The target is the C-terminal domain of a probable glutathione S-transferase from Coccidioides immitis: NPVARAHVRTICNIIACDVQPVTNLKIQKKVKALDGDPTVWSRDLATQGFGAVEKLLELSAGRFCVGDEITLADVCLVPAVWAAERVGMDLARFPITKRVFEEMLKEEAVQKAHWQKQEDTPE

The starting design was an antibody Fv: VH: QVQLVQSGAEVKKPGASVKVSCKASGYTFTNYIMHWVRQAPGQGLEWMGYIFVGLGYTSYHQNFKDRVTMTRDTSISTAYMELSRLRSDDTAVYYCARMPDRDTGSNAMDIWGQGTTVTVSS VL: DIVMSQSPSSLSASVGDRVTITCKSSQSITYPGSGKNGLAWYQQKPGKSPKLLIYWASTRASGVPDRFSGSGSGTDFTLTISSLQPEDFATYYCQQSYLGFTFGQGTKLEIK

The predicted pose of the binder on its target:
Amino acid sequence: NPVARAHVRTICNIIACDVQPVTNLKIQKKVKALDGDPTVWSRDLATQGFGAVEKLLELSAGRFCVGDEITLADVCLVPAVWAAERVGMDLARFPITKRVFEEMLKEEAVQKAHWQKQEDTPE
Amino acid sequence: QVQLVQSGAEVKKPGASVKVSCKASGYTFTNYIMHWVRQAPGQGLEWMGYIFVGLGYTSYHQNFKDRVTMTRDTSISTAYMELSRLRSDDTAVYYCARMPDRDTGSNAMDIWGQGTTVTVSS
Amino acid sequence: DIVMSQSPSSLSASVGDRVTITCKSSQSITYPGSGKNGLAWYQQKPGKSPKLLIYWASTRASGVPDRFSGSGSGTDFTLTISSLQPEDFATYYCQQSYLGFTFGQGTKLEIK
């Protein structure tokens, strides 16, 4: 379905093109060098990117990002949400994104990756 | 066979904390989400939050986010809900309720515990 | 929060009557990609915990009698009991699962 494929690509592109390049380590070092706070920088830009994702999900989401089948959009979404939460982004601001993310947590492969990271975390 | 058995009634003073337990039996505990829902006397049902039992991931309703902690101990198949800084309007019956974490789509709470009455009074 | 409003708040009916309870959401709870409706109905008898009746707006849970049916989409949903039985005295709650989990305020059904 061409419309569905376009939605998948757009969501992935927002994450890969609008969030990751402006929150990477190189940019964070530059922010710090200018006496900025790289965590606040990363949080603000992740929040902007997920604002755009939320708007797209209003049109396309079923159980997952686009309809009821897992696509590349969902695969991109999960680690991006994890990274955004690490810098303090409030996922509750994006309720459809939060729902899709939590739905992806039901998948066995996602649970294994998440479980292994938690077991490796010192208390 | 499938059942959720909750801890007994509690009487607490304002400002204290309560921790309610919910012991699961008859199914694979870690394949479910556990919800917590409360009901004040004569009132309706109020969703408090849930925990992915396997992962430990939690999601809380905004009204409880600063006061509630949901945990579990998978070795004894038991989920817990702790509510701190209790007020008189926290007097309610507290329920645990399971939801499949991998199903093809009920997205609903199919088995409920018997409820735990928590009374908060001066 | 999506607010769920039930109507009526209470009603009395006789055995054998057809009863309809409605539930309105403050915004659509239809998943736009799939068309599914994130709505469940629960029955709660006095002194007991709730029991799931209907999920996805119209699917009966296992063991629920055929006289219970659900319908609706978008913001408007109904629970119908086609021939009321004495054991149906209870309070009924709708619950949305589209964005979080919120319950309606309940509809108390009394048997005349």

The site comprised a helical stretch around target Pro95 to Trp115 and a neighbouring segment, largely loop, from Glu58 to Asp68. It offered hydrophobic side chains such as Phe101 and Leu105 among many charged ones. Numbering is sequential along each chain. All structures and binding changes were computed, not measured. Each trial modified the incumbent, the best design so far.

## Trial 1: CDR-L1 and L3

Light-chain Gly33Trp/Tyr98Glu replaced a glycine that hydrogen-bonded to the backbone of target Ala61 and a tyrosine lying against target Arg99. Predicted binding was far weaker, and no reliable pose emerged. Tryptophan may not fit where the backbones meet, though it was not tested alone.

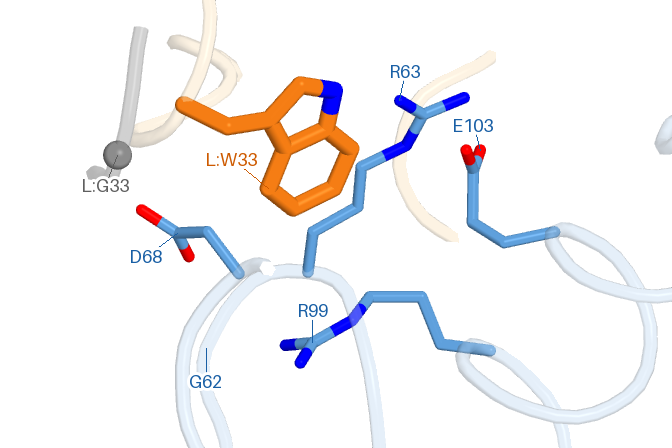
Light-chain Gly33Trp (old side chain gray, new orange), with the old binder overlaid on the new pose and target Gly62, Arg63 and Asp68 in blue. Dashes in these pictures mark polar contacts in a single prediction; the discussion ignores those that don't recur across predictions.

## Trial 2: Light-chain 32 and 98

Light-chain Pro32Val/Tyr98Glu changed the same tyrosine and a proline touching target Leu59 and Ala61. The predicted effect was negative. Glu98 formed a salt bridge with target Arg99, while Val32 made a backbone hydrogen bond to target Ala61. Lost packing at both positions may have outweighed these bonds.

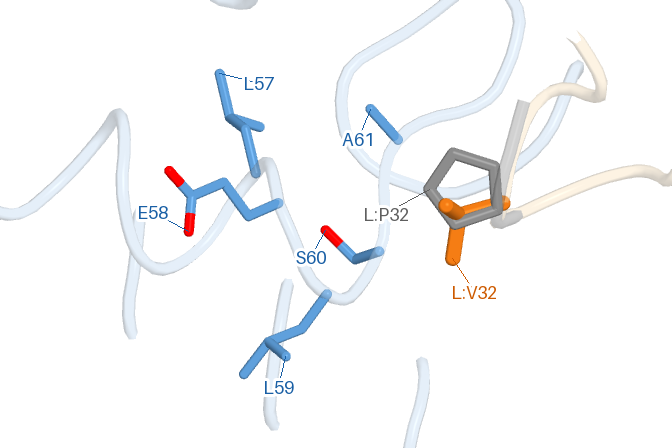
Light-chain Pro32Val beside target Leu59, Ser60 and Ala61.

## Trial 3: CDR-H1, H3 and L3

Heavy-chain Ile33Trp/Arg102Tyr came with light-chain Tyr98Ser. The old residues had, respectively, grazed target Lys106, hydrogen-bonded to Gln111 and rested against Arg99. The variant scored slightly below the incumbent. Both new aromatics contacted target Lys106, but heavy-chain Phe52 and Leu55 lost target Leu105, suggesting that new packing displaced old.

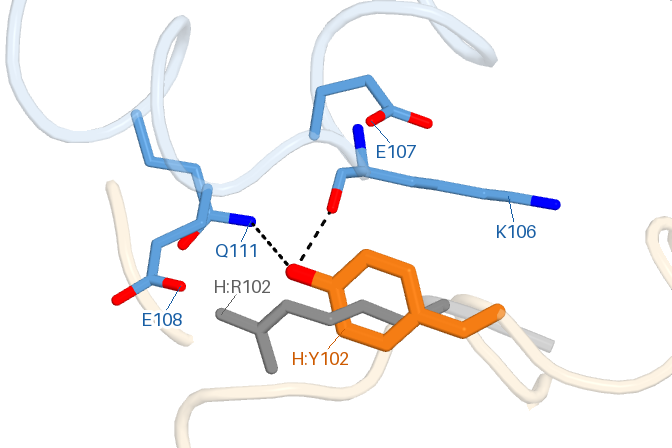
Heavy-chain Arg102Tyr with target Lys106 and Gln111.

## Trial 4: CDR-H2 and L1

Heavy-chain Leu55Tyr altered a contact with target Leu105, Gln111 and His114, and light-chain Ser34Val removed a hydrogen bond to target Asp68. Predicted binding was essentially unchanged. In a shifted pose, Tyr55 hydrogen-bonded to target Glu108 and Val34 lay against the target loop, perhaps offsetting what was lost.

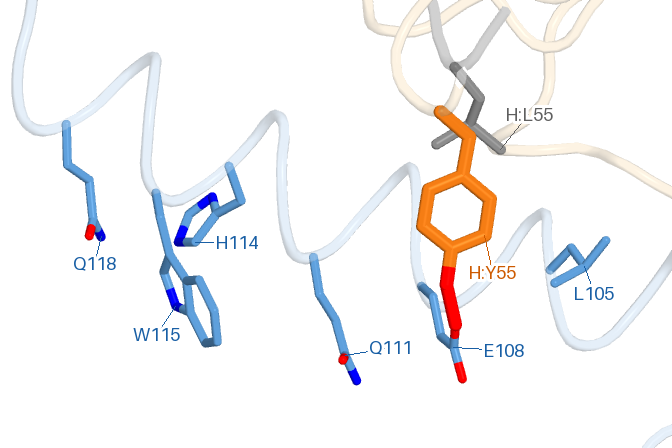
Heavy-chain Leu55Tyr with target Leu105, Glu108 and Gln111.

## Trial 5: Heavy-chain 55

Heavy-chain Leu55Ile changed only the leucine touching target Leu105, Gln111 and His114. This mutation was predicted to boost binding and was carried forward. Ile55 kept the first two contacts and added none, so the contacts do not explain the gain. Its branching nearer the backbone may suit this surface.

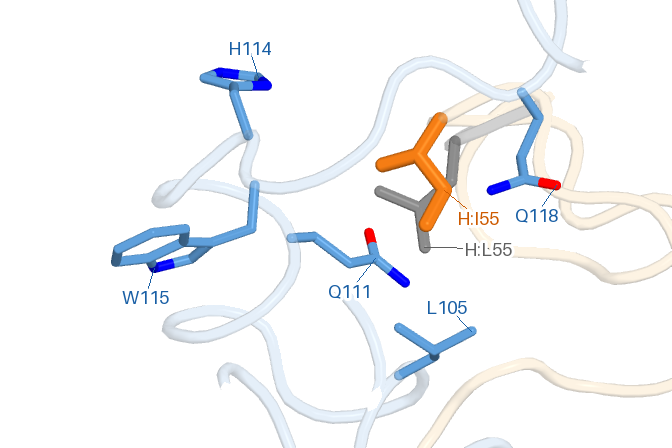
Heavy-chain Leu55Ile with target Leu105, Gln111 and His114.

## Trial 6: Light-chain 99

Light-chain Leu99Met replaced the leucine covering target Pro95 and Ile96. It scored about level with the incumbent. Methionine covered the same pair, suggesting that either hydrophobic side chain could serve.

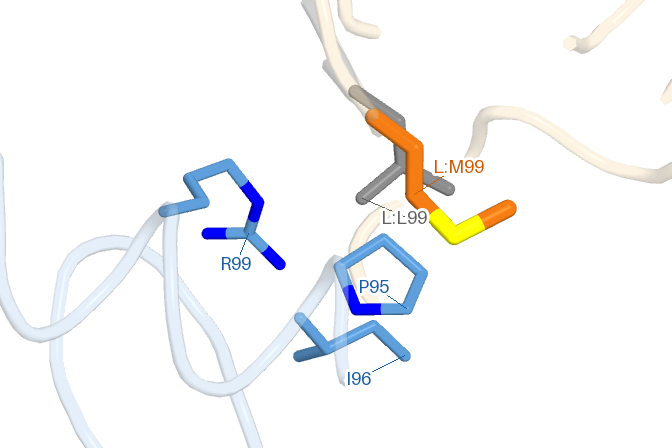
Light-chain Leu99Met beside target Pro95 and Ile96.

## Trial 7: Heavy-chain 52

Heavy-chain Phe52Leu removed a ring that sat against target Leu105 and Lys106. The predicted effect was neutral. Leu52 retained target Leu105, while heavy-chain Ile33 and Asp101 packed against target Lys106, possibly compensating for the smaller side chain.

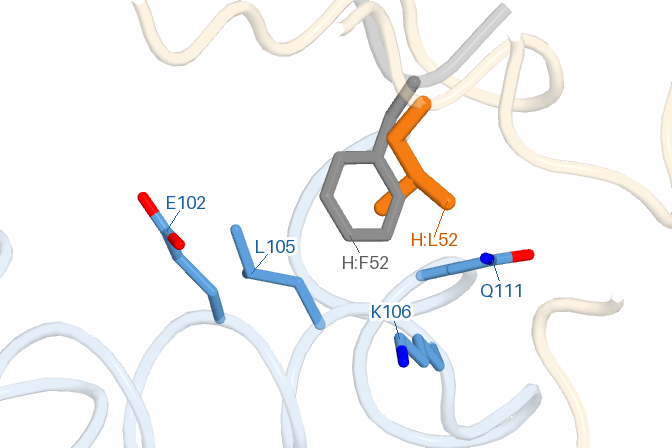
Heavy-chain Phe52Leu with target Leu105 and Lys106.

## Trial 8: CDR-H1 and L1

Heavy-chain Ile33Val shortened a residue just within reach of target Lys106, and light-chain Pro32Ile replaced the proline against target Ala61. The pair was expected to reduce affinity. Ile32 touched target Ser60 and Ala61, but Val33 had no lasting contact. Heavy-chain Ser59 also lost its hydrogen bond to target Glu102, which may have contributed.

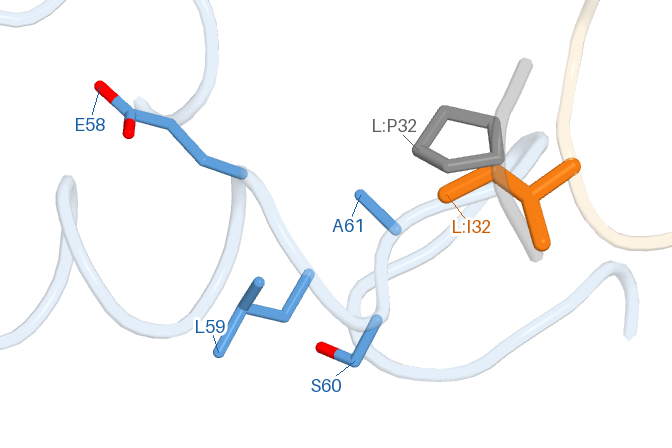
Light-chain Pro32Ile beside target Ser60 and Ala61.

## Trial 9: Three aromatic residues

Heavy-chain Tyr50Ala/Phe52His was combined with light-chain Tyr31Val. The heavy-chain rings had contacted target Glu102, Leu105 and Lys106, and the light-chain ring target Gly62, Arg63 and Arg99. The design scored far below the incumbent and could not be placed with confidence. Reducing packing on both sides of the site was probably too costly.

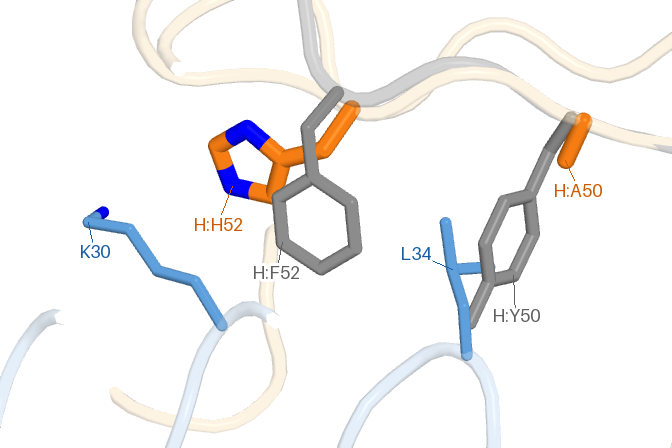
Heavy-chain Tyr50Ala/Phe52His with target Lys30 and Leu34, the old binder overlaid on the new pose.

## Trial 10: Light-chain 32

Light-chain Pro32Leu changed only the proline against target Ala61. Predicted binding was weaker. The pose moved, Leu32 merely brushed the target, and light-chain Ser34 lost its hydrogen bond to target Asp68. Leucine may have supported this loop's shape less well.

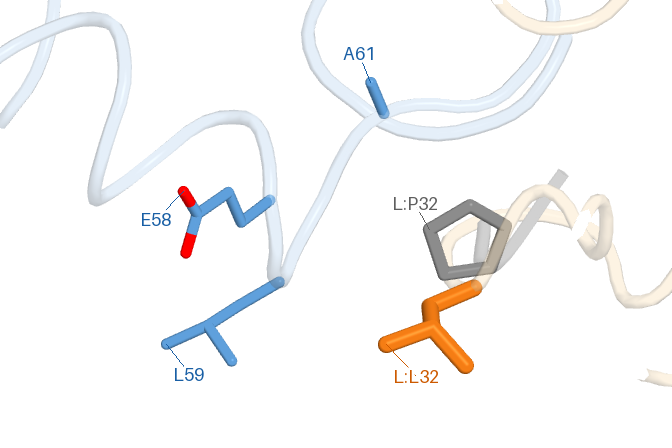
Light-chain Pro32Leu with target Glu58, Leu59 and Ala61.

## Trial 11: Heavy-chain 103

Heavy-chain Asp103Gln neutralised an acid close to the like charge of target Glu107. Expected affinity hardly moved. Gln103 hydrogen-bonded to target Glu107 and packed more widely, but heavy-chain Ser59 lost its bond to target Glu102, perhaps cancelling the benefit.

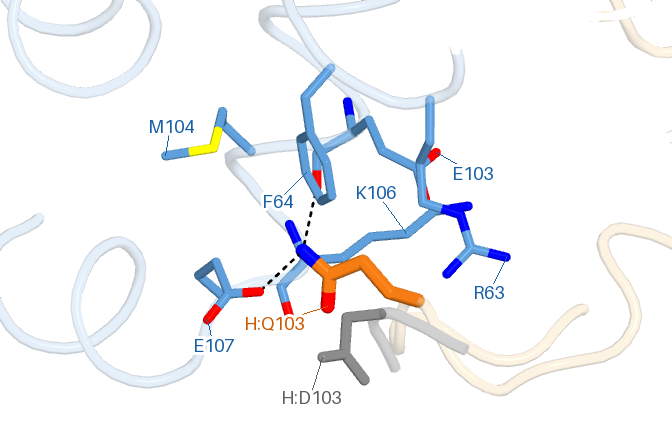
Heavy-chain Asp103Gln with target Arg63, Glu103 and Glu107.

## Trial 12: Light-chain 32 and 97

Light-chain Pro32Ile/Ser97Thr replaced the proline on target Ala61 and a serine skimming target Arg99. There was no appreciable change in predicted binding. Ile32 kept the proline's contact and Thr97 made no stable one, so the exchange appeared tolerable in this combination.

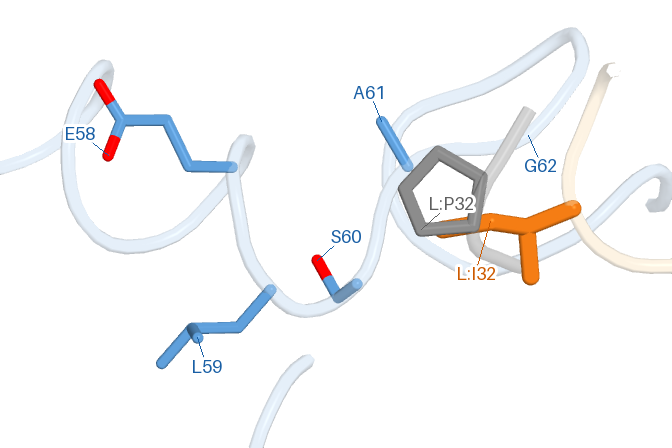
Light-chain Pro32Ile with target Leu59, Ala61 and Gly62.

## Trial 13: CDR-H3 and L3

Heavy-chain Arg102Thr accompanied light-chain Tyr98Leu/Leu99Asn. The arginine had only grazed target Arg63 and Lys106, whereas the light-chain pair covered target Arg99, Pro95 and Ile96. The predicted effect was strongly negative, leaving no dependable pose. Polar asparagine facing a hydrophobic patch is one plausible cause, but it was not isolated.

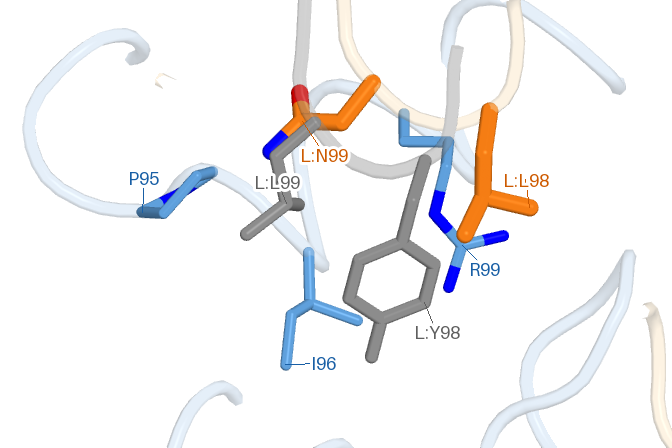
Light-chain Tyr98Leu/Leu99Asn with target Pro95, Ile96 and Arg99.

## Trial 14: Along CDR-H2

Heavy-chain Phe52Met/Gly56Ser/Tyr57Leu removed both rings on target Leu105 and a glycine near target Gln118. Tyr57 had also touched target Phe101 and hydrogen-bonded to Glu102. These mutations were predicted to diminish binding sharply. The pose was uncertain, so lost aromatic packing and an altered loop shape remain only possible explanations.

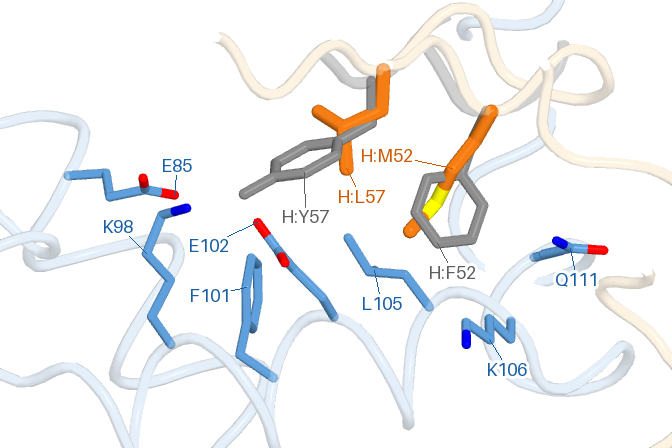
Heavy-chain Phe52Met/Tyr57Leu with target Phe101, Glu102 and Leu105.

## Trial 15: Heavy-chain 33 and 99

Heavy-chain Ile33Val/Met99Glu changed an isoleucine that grazed target Lys106 and a methionine with no steady partner. The variant scored above the incumbent and replaced it. In a shifted pose, Glu99 formed a salt bridge with target Lys106 and Val33 packed against that lysine. Light-chain Lys36 also paired with target Asp68. Charge pairing likely helped, although neither mutation was tested alone.

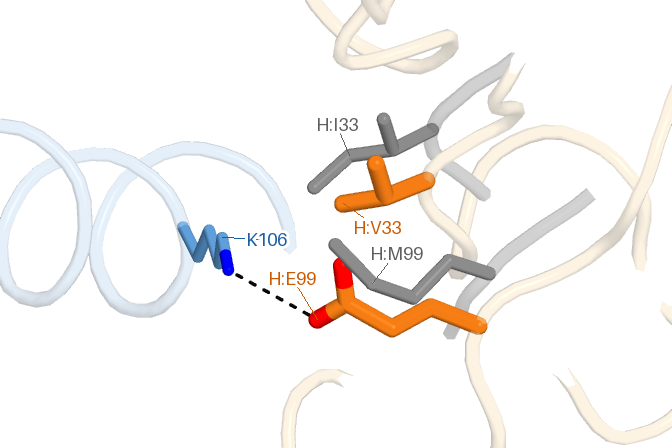
Heavy-chain Ile33Val/Met99Glu with target Lys106.

## Trial 16: CDR-H2 and L1

Heavy-chain Phe52Ile joined light-chain Pro32Ile/Gly38Gln. The phenylalanine had touched target Glu102, Leu105 and Lys106, and the proline target Glu58, Leu59 and Ala61; the glycine had no regular contact. Predicted binding was slightly stronger, and all three were kept. Ile52 held target Leu105 and Lys106, Ile32 lay on target Leu59 and Ser60, and Gln38 found no partner. New hydrogen bonds from heavy-chain Asn107 to target Glu103 and light-chain Tyr31 to target Arg99 suggest an indirect benefit.

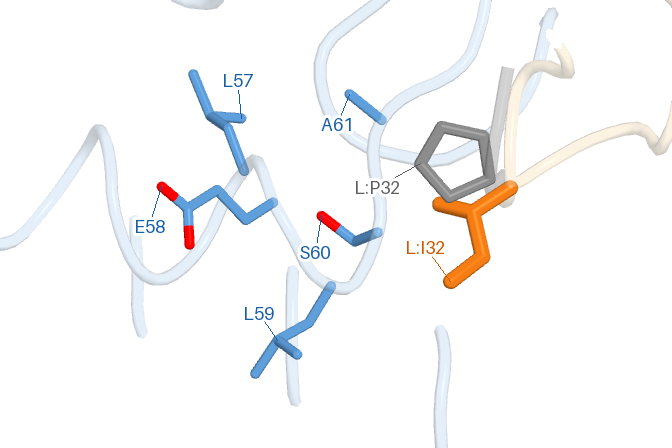
Light-chain Pro32Ile beside target Leu59 and Ser60.

## Trial 17: Heavy-chain 102 and 105

Heavy-chain Arg102Tyr/Gly105Trp replaced an arginine salt-bridged to target Glu108 and a glycine barely reaching target Arg63. The design scored below the incumbent. Both rings packed against target Arg63, but the pose shifted, and the salt bridge and both hydrogen bonds gained in trial 16 disappeared. The added bulk apparently did not repay those losses.

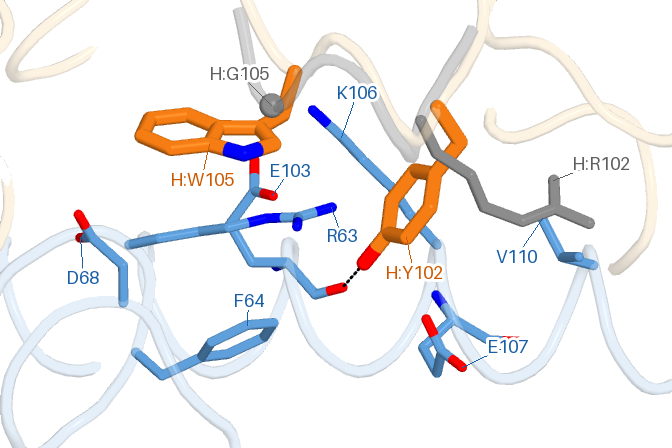
Heavy-chain Arg102Tyr/Gly105Trp with target Arg63, Asp68 and Glu107.

## Trial 18: Heavy-chain 50 and 57

Heavy-chain Tyr50Lys/Tyr57Arg put positive charges in place of two tyrosines hydrogen-bonded to target Glu102. Predicted binding stayed about the same. The binder shifted, with Lys50 pairing with target Glu102 and Arg57 with target Glu85. Arginine still lay across target Phe101 and Leu105, its long side chain perhaps standing in for the ring.

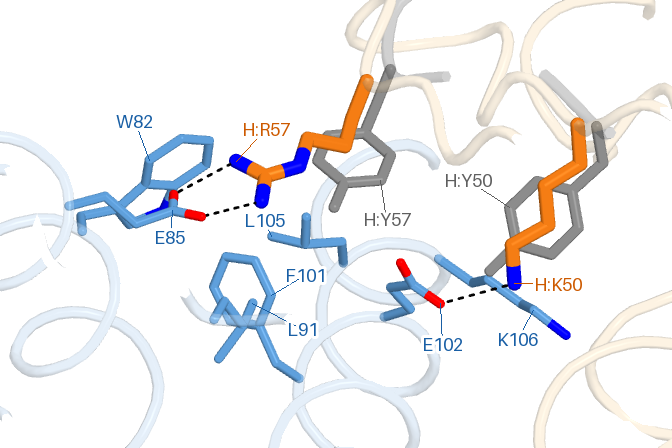
Heavy-chain Tyr50Lys/Tyr57Arg with target Glu85, Phe101 and Glu102.

## Trial 19: CDR-H2, H3 and L3

Heavy-chain Tyr57Ala/Glu99Phe was paired with light-chain Tyr98Phe. The old residues had, respectively, covered target Phe101, Glu102 and Leu105, salt-bridged to Lys106 and made a backbone hydrogen bond to Arg99. The combination was expected to reduce affinity greatly, and gave no trustworthy pose. Removing a packing ring and a charge pair together may explain this.

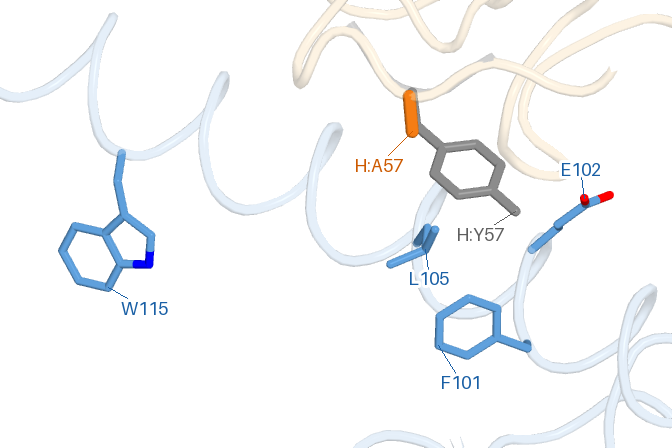
Heavy-chain Tyr57Ala with target Phe101, Glu102 and Leu105.

## The design and its interface

The best design came from trial 16 and scored far above the start in predicted binding. It carried heavy-chain Ile33Val/Phe52Ile/Leu55Ile/Met99Glu and light-chain Pro32Ile/Gly38Gln: VH: QVQLVQSGAEVKKPGASVKVSCKASGYTFTNYVMHWVRQAPGQGLEWMGYIIVGIGYTSYHQNFKDRVTMTRDTSISTAYMELSRLRSDDTAVYYCAREPDRDTGSNAMDIWGQGTTVTVSS VL: DIVMSQSPSSLSASVGDRVTITCKSSQSITYIGSGKNQLAWYQQKPGKSPKLLIYWASTRASGVPDRFSGSGSGTDFTLTISSLQPEDFATYYCQQSYLGFTFGQGTKLEIK

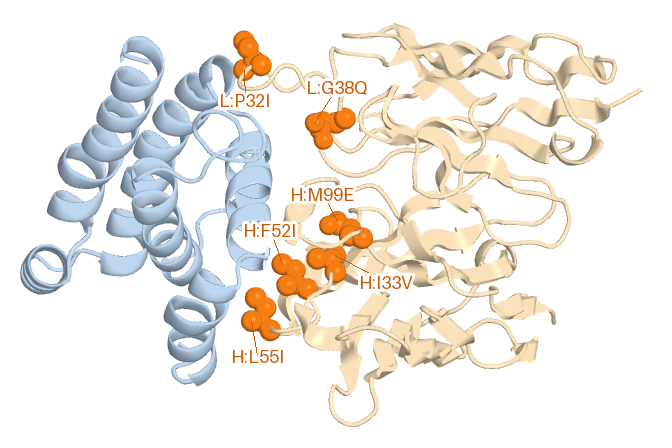
The final complex, with the target pale blue, the binder pale orange and side chains differing from the start as orange spheres.

On the heavy chain, the predictions favor hydrophobic side chains at 52 and 55 against target Leu105, with isoleucine preferred at 55. Position 57 appears to need a large side chain across target Phe101 and Leu105, and 50 a polar partner for target Glu102. Two tyrosines served, as did arginine with lysine. Around this core, the favored arrangement places Glu99 and Val33 at target Lys106, and Arg102 at target Glu108.

On the light chain, they favor keeping Tyr31 against target Arg63 and Arg99, Gly33 at the backbone of target Ala61, Ser34 and Lys36 at target Asp68, and leucine or methionine at 99 over target Pro95 and Ile96. Leucine at 32 was disfavored, while results with isoleucine varied with the accompanying mutations.

The predictions argue against stripping several packing residues at once, or adding bulky rings simply to make more contacts. This target appears to want close hydrophobic packing surrounded by matched charges.